# Side-chain changes in a minibinder against a DUF2007 domain-containing protein

The target is a DUF2007 domain-containing protein from Bacteroidota.

Target sequence: MNADLVHVYSAGKTYLAELIRQMLADHEIPSFIVNKQDSVYMFGDIELFVHRDHVIRAKKLIREFEEH

Starting minibinder sequence: SPYKIIAMLFRYLIRLKKKGKIKTIKKLIALFKEERKEEPGLSPEEKELFIKGLKKILSVEAGALDELEKAAEEAEQGTPQATINVAKMVLSQ

Folding the sequences together gives this model.
């Protein structure tokens, strides 16, 4: 069950979501991508989730990654 | 801005090259090529330039990687032309 998964990042592009997922994996934080894009209209965001135990650290890493 | 995100992609792929993570680099390049959403303001010619630059990272000599990474970091806060220049710098290696 995914009740313990918490949203940490929204991306508009598939490659950006994967980039963040790989960066989190490098820091031993597993993450999961949920693609909300509608295949007909190609809109919506790609969402990344982590286990609730990793949320604060994941958000800090994402913020630091985007600042550099 | 797609140019900022593309500069970030250059920076991270250069870091992955320094770490020897070749399969991850190839995966990210494939995802960039296959992106279905239109990139507003990005011409097909610019996208091809960026794809070529990203692929070139796989073969850049270790000694050149630090300078390229710094250029990419600077381009993240710069103009679209700065990102284009990063791709050209990589290709000139």
């Amino acid at each position: 069950m995914n009740a313990d998964l918490v949203h940490v990042y929204s991306a508009g592009k598939t490659y950006l979501a994967e980039l963040i997922r790989q960066m989190l994996a490098d820091h031993e934080i597993p993450s999961f991508i949920v693609n909300k894009q509608d295949s007909v209209y190609m809109f919506g965001d790609i969402e990344l989730f982590v286990h609730r135990d990793h949320v604060i650290r994941a958000k800090k890493l994402i913020r630091e990654f985007e600042e550099h | 801005s797609p140019y900022k995100i593309i500069a970030m992609l250059f920076r991270y792929l250069i870091r992955l090259k320094k770490k020897g993570k070749i399969k991850t680099i190839k995966k990210l390049i494939a995802l960039f090529k296959e992106e279905r959403k239109e990139e507003p303001g990005l011409s097909p010619e610019e996208k091809e330039l960026f794809i070529k630059g990203l692929k070139k990272i796989l073969s850049v000599e270790a000694g050149a990687l630090d300078e390229l990474e710094k250029a990419a970091e600077e381009a993240e806060q710069g103009t679209p032309q700065a990102t284009i220049n990063v791709a050209k710098m990589v290709l000139s290696q």

Every structure and binding outcome here is a computed prediction, with no affinity measurement behind it.

## 1. F32->M

With F32->M, the binder is predicted to hold the target less firmly. F32, on binder helix 2, lies against target Y15. Methionine still reaches that tyrosine, but binder I5 loses touch with it. A flexible chain probably supports the tyrosine less well than a rigid ring does. The starting design remains the parent sequence.

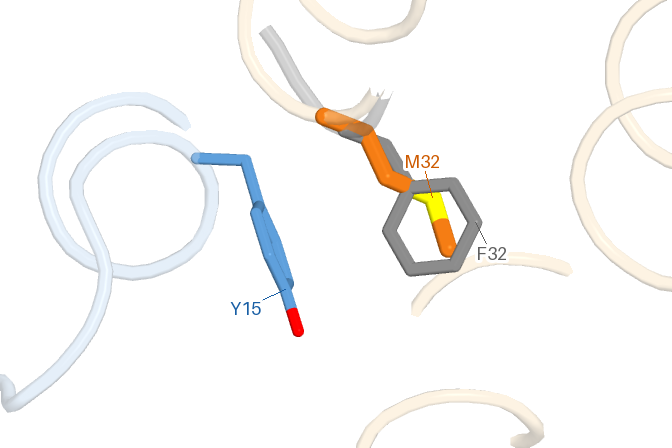
F32->M beside target Y15, with the old side chain in gray, the new one in orange and the target in blue. These views use one predicted model apiece and draw its polar contacts as dashes; some don't hold up in repeat predictions, and the text doesn't count them.

## 2. T24->S

Set against the parent sequence, the T24->S mutant is judged about equivalent in predicted binding. On binder helix 2, threonine rests against target Q22, whereas serine, a methyl group shorter, only grazes it. That bit of packing seems to contribute little. The parent sequence keeps T24.

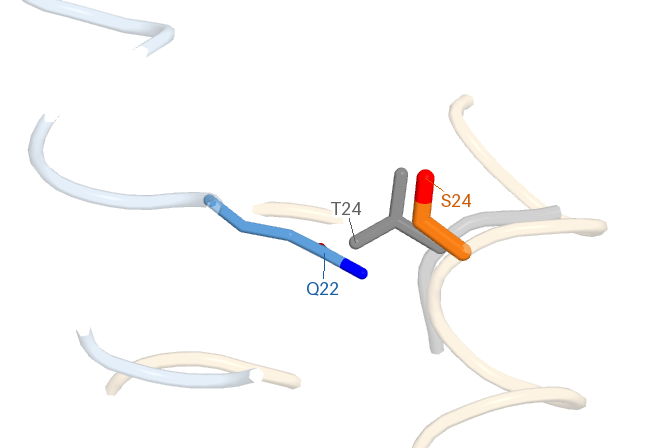
T24->S next to target Q22.

## 3. E35->D/R36->A

The E35->D/R36->A changes are expected to leave the binder less able to bind. Both sit in the binder loop after helix 2. Aspartate keeps the packing against target K13 and Y15 and even adds hydrogen bonds, but alanine gives up the arginine's contact with target M42. Binder M8, K37 and E39 also lose contacts with target E66, G44 and K13, respectively. Either change could be responsible, and neither is kept.

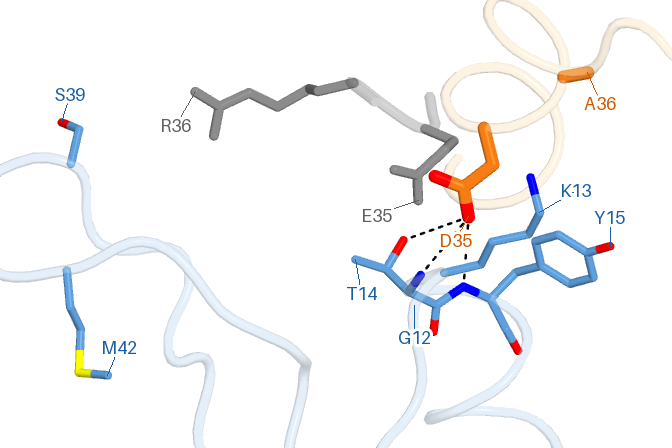
E35->D/R36->A with target K13, T14, Y15 and M42.

## 4. F32->Y

According to the model, F32->Y likely diminishes binding. The ring still meets target Y15, and binder E35 gains contacts with target K13 and T14. Further along the loop, however, binder R36, K37 and E39 lose contacts with target M42, G44 and K13, respectively. Accommodating the hydroxyl may shift the loop, so being aromatic is apparently not enough here. F32 stays.

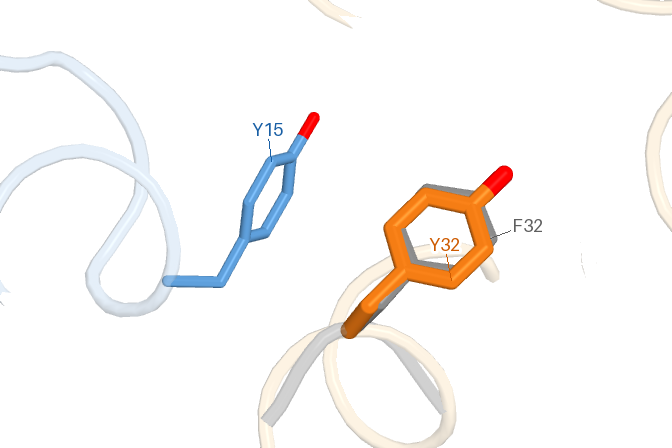
F32->Y beside target Y15.

## 5. T24->Y/E39->W

The T24->Y/E39->W mutant is predicted to be a far worse binder than the parent sequence. It cannot be placed reliably on the target, so only the old contacts offer clues. Binder E39 forms a salt bridge with target K13 and a hydrogen bond with target Y15, and tryptophan removes the carboxylate behind both. Tyrosine at binder position 24 might also crowd target Q22. The two effects cannot be separated, and both changes are dropped.

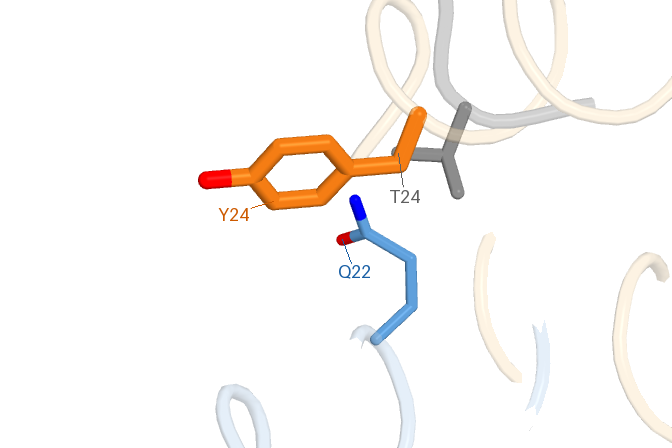
The T24->Y change near target Q22.

## 6. E35->V/K37->W

With E35->V/K37->W, the binder's computed hold on the target is far weaker. No dependable bound structure emerges. In the parent sequence, binder E35 hydrogen-bonds to the backbone of target T14, and binder K37 to the backbone of target G12 and G44. Two hydrophobic side chains are plausibly a poor match for these exposed peptide groups, though the share of each is unknown. Neither is carried forward.

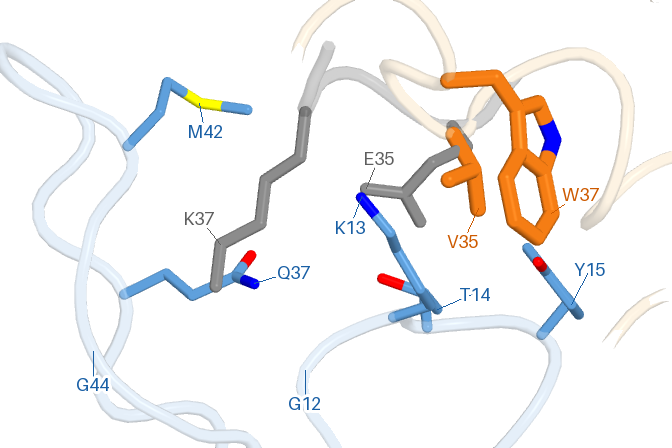
E35->V/K37->W laid onto the parent sequence's pose, with target G12, K13, T14, Y15, Q37, M42 and G44.

## 7. K19->R/L31->V

Compared with the parent sequence, K19->R/L31->V is judged better in predicted binding. On binder helix 1, arginine preserves the lysine's salt bridge to target D26. On helix 2, valine keeps the leucine's contacts with target T14 and Y15 but no longer reaches target E18. Elsewhere, binder R11 gains packing against target F65 and binder E35 against target T14, while binder L9 parts from target Y15.

The guanidinium group may pair better with the aspartate, or the smaller valine may let the helix sit more comfortably, but neither is tested alone. The double mutant becomes the parent sequence.

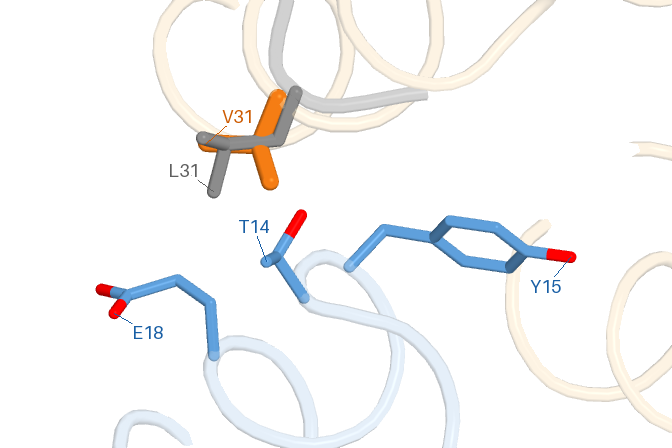
The L31->V change with target T14, Y15 and E18.

## 8. E35->D

E35->D is expected to leave the binder about as able to bind as before. In the new parent sequence, binder E35 lies against target K13, T14 and Y15 and hydrogen-bonds to the last two. The shorter aspartate retains only the packing against Y15, so the contacts do not explain the tolerance. Perhaps a negative charge near the start of the target helix is enough. This casts some suspicion on R36->A in mutant 3, although the background differs. E35 is retained.

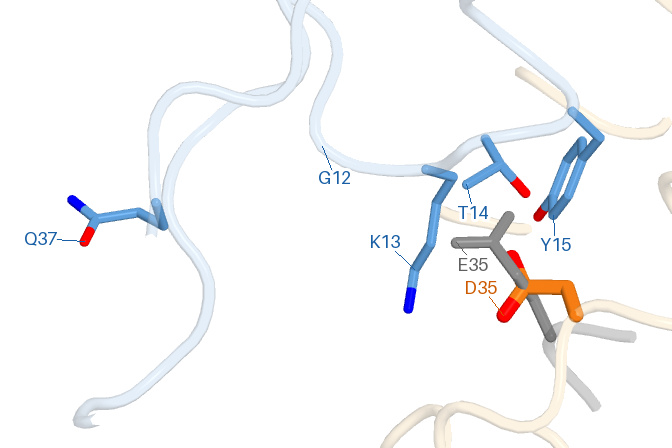
E35->D among target G12, K13, T14, Y15 and Q37.

## 9. V31->I

The model suggests that V31->I weakens binding. Isoleucine keeps the contacts with target T14 and Y15 and reaches target E18, as leucine does in the starting design, while binder L28 loses its packing against target L19. The extra carbon may prop helix 2 away from that hydrophobic contact. This hints that valine's small size matters in mutant 7, and V31 stays.

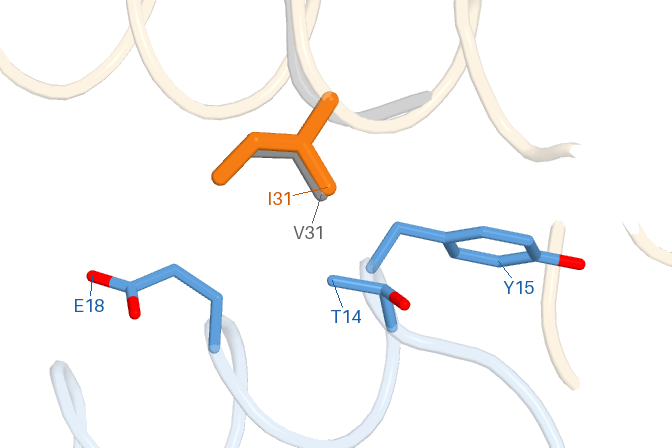
V31->I beside target T14, Y15 and E18.

## 10. F32->M

On the current parent sequence, F32->M gives a far worse binder in the prediction. Methionine again touches target Y15, and no other contact is lost, so the contacts alone do not account for the size of the drop. With the smaller valine next door, the binder may depend more on the phenyl ring to enclose the tyrosine. F32 is kept.

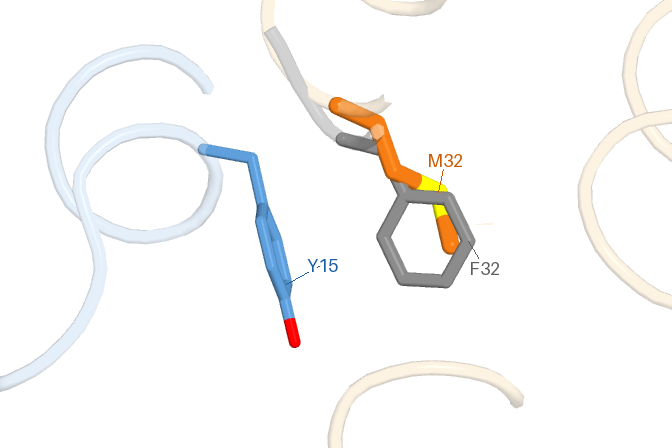
F32->M against target Y15.

## 11. E38->W

With E38->W, the binder is modelled as holding the target less firmly. Binder E38 uses its backbone to hydrogen-bond to target K13. Tryptophan trades that bond for packing against target Y15, while binder E39 loses its hydrogen bond to that tyrosine and binder E35 its packing against target T14. The indole appears to gain its contact at the expense of the loop's polar network. The change is set aside.

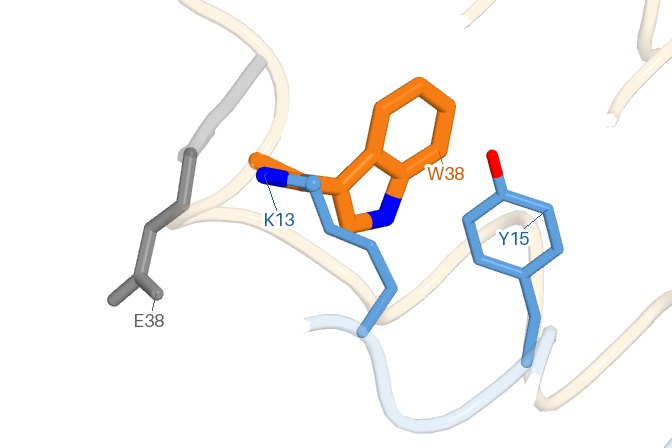
E38->W with target K13 and Y15.

## 12. V31->H

Weighed against the parent sequence, V31->H comes out far worse in predicted binding. Binder V31 fits against target T14 and Y15, whereas the histidine mutant has no trustworthy placement on the target. A larger, polar ring probably cannot fit a site where even isoleucine is disfavored. The parent sequence is unchanged.

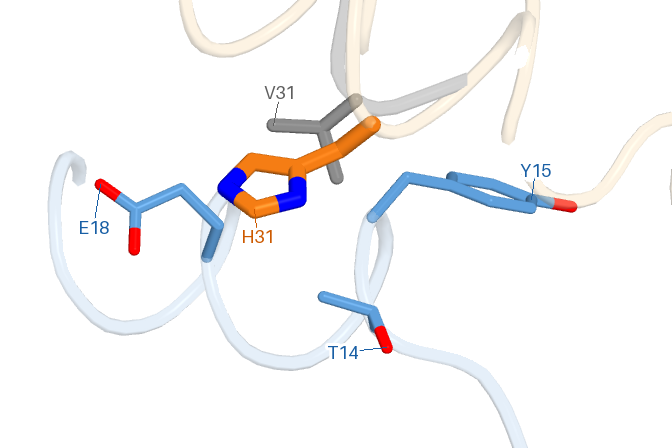
V31->H near target T14, Y15 and E18.

## 13. E39->L/E73->K

The E39->L/E73->K changes are predicted to leave the binder far less able to bind. The bound structure is too uncertain to read. Leucine cannot reproduce binder E39's salt bridge to target K13 or its hydrogen bond to target Y15, and lysine reverses the charge of a helix 4 residue that touches target H68. This mutant and mutant 5 both remove E39 and both fare very badly, which points to that carboxylate, though each carries a second change. Neither change is adopted.

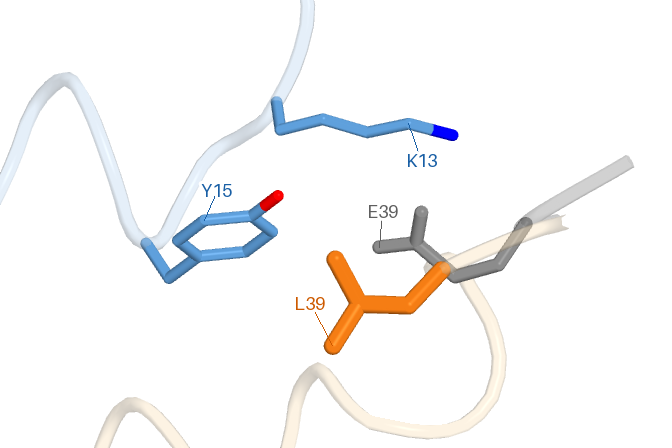
The E39->L change beside target K13 and Y15.

## 14. I5->H

Going by the model, I5->H likely enhances binding. Near the start of binder helix 1, histidine lies against target Y15 and L16 just as isoleucine does, and binder L9 regains its contact with Y15. The flat imidazole may fit beside the tyrosine better than a branched aliphatic chain. No new hydrogen bond to the target appears, so shape is the likelier explanation. H5 joins the parent sequence.

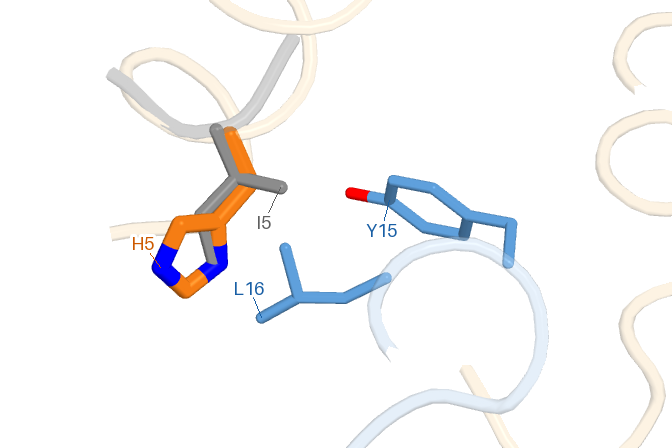
I5->H with target Y15 and L16.

## 15. E76->V

The E76->V mutant is computed to be a better binder than the parent sequence. On binder helix 4, glutamate rests against target H68, while valine only brushes target E66 and E67. The gains appear on helix 1, where binder K4 and M8 now pack against target E66 and K4 also hydrogen-bonds to its backbone. Removing a negative charge near two target glutamates may let this acidic end of the target settle closer. V76 is carried forward.

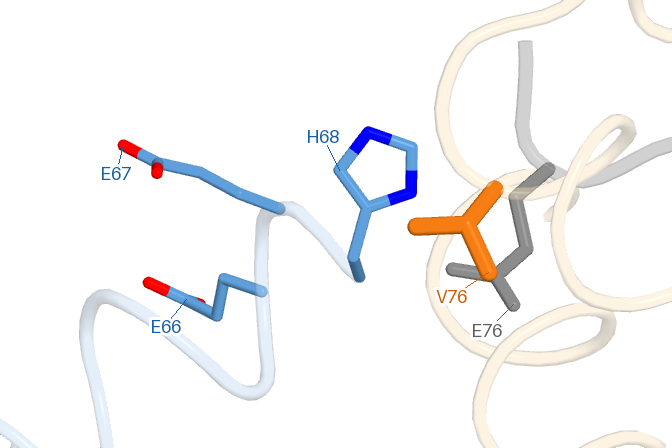
E76->V near target E66, E67 and H68.

## 16. Q77->Y

With Q77->Y, the binder is expected to grip the target less firmly. Q77, on binder helix 4, hydrogen-bonds to the backbone of target E66 and E67 and lies against E67. Tyrosine keeps all of this and adds a bond to the backbone of target H68, but binder K4 and R11 lose their packing against target E66 and F65, respectively. The bulky ring may draw the end of the target away from helix 1. Q77 stays.

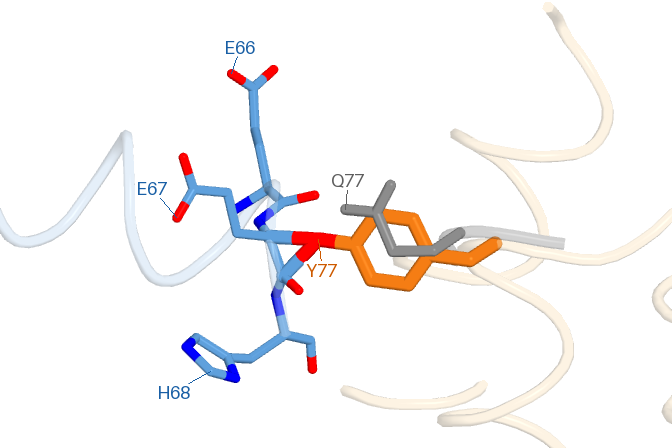
Q77->Y beside target E66, E67 and H68.

## 17. Q77->K

Next to the parent sequence, Q77->K is judged roughly equal in predicted binding. Lysine loses the glutamine's hydrogen bonds and makes only glancing contact with target E67, and binder K4 stops packing against target E66. Attraction between the lysine and this acidic stretch may offset those losses, or the bonds may be worth little. The parent sequence keeps Q77.

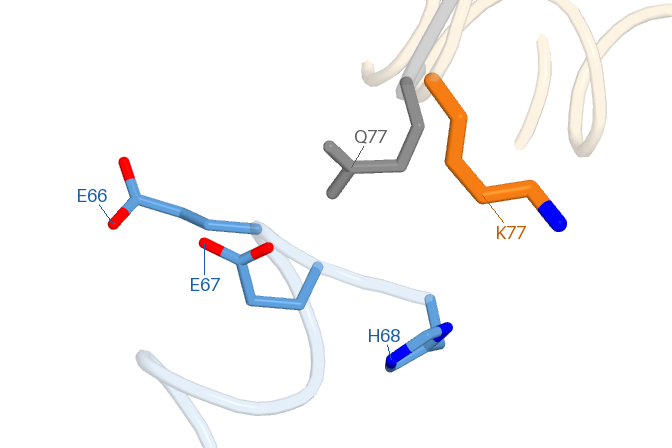
Q77->K with target E66, E67 and H68.

## 18. R36->K

The R36->K mutant is predicted to be about as good a binder as the parent sequence. Although binder R36 touches target M42 in the starting design, neither arginine nor lysine makes a lasting target contact in this background. A swap that preserves the charge at a free loop position presumably disturbs little. R36 is retained.

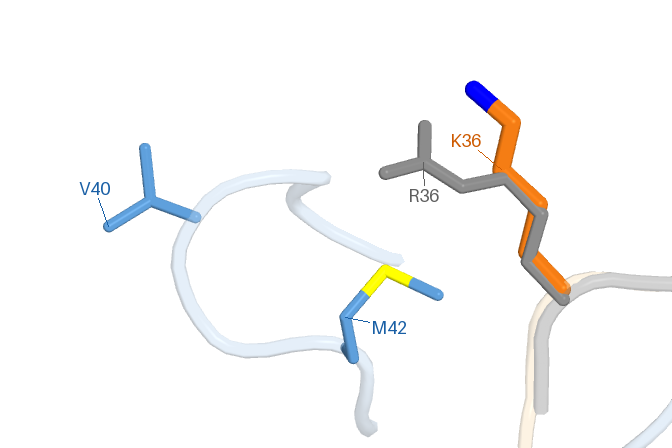
R36->K with target V40 and M42.

## The best design

The best design overall is mutant 15, which carries I5->H/K19->R/L31->V/E76->V relative to the start. It is predicted to bind far better than the starting design, and its interface is modelled with confidence.

Final sequence: SPYKHIAMLFRYLIRLKKRGKIKTIKKLIAVFKEERKEEPGLSPEEKELFIKGLKKILSVEAGALDELEKAAEEAVQGTPQATINVAKMVLSQ

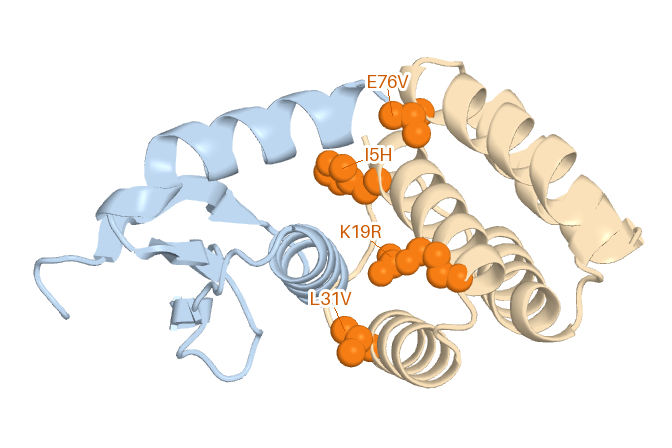
The whole final complex, with the target in pale blue, the binder in pale orange and the side chains that differ from the start as orange spheres.

## What this target wants from a binder

The predictions favor a close fit around target Y15, supplied by binder H5, L9, V31 and F32. Histidine is preferred to isoleucine at position 5, and phenylalanine to both methionine and tyrosine at 32. Position 31 appears to need a small hydrophobic side chain, since isoleucine does worse than valine and histidine far worse.

Beside this cluster, binder L9, Y12 and L28 cover target L19, and binder M8, R11 and Y12 meet target F65. Binder R19 and K27 form salt bridges with target D26 and E18, respectively. Of these binder positions only 19 is varied, and never alone, so their importance is inferred from the modelled structure.

Around target K13 and T14, the predictions favor a polar binder loop, with an acid at 35 and with K37, E38 and E39 left in place. Every mutant that puts a hydrophobic side chain at one of these positions is predicted to bind worse, though only E38->W is tested alone.

Near target E66 and E67, neutral valine is favored over glutamate at binder position 76, and glutamine or lysine over tyrosine at 77. Binder positions 24 and 36 tolerate conservative changes. The main thing to avoid is added bulk that gains a local contact while displacing existing ones, as seen at binder positions 31, 38 and 77.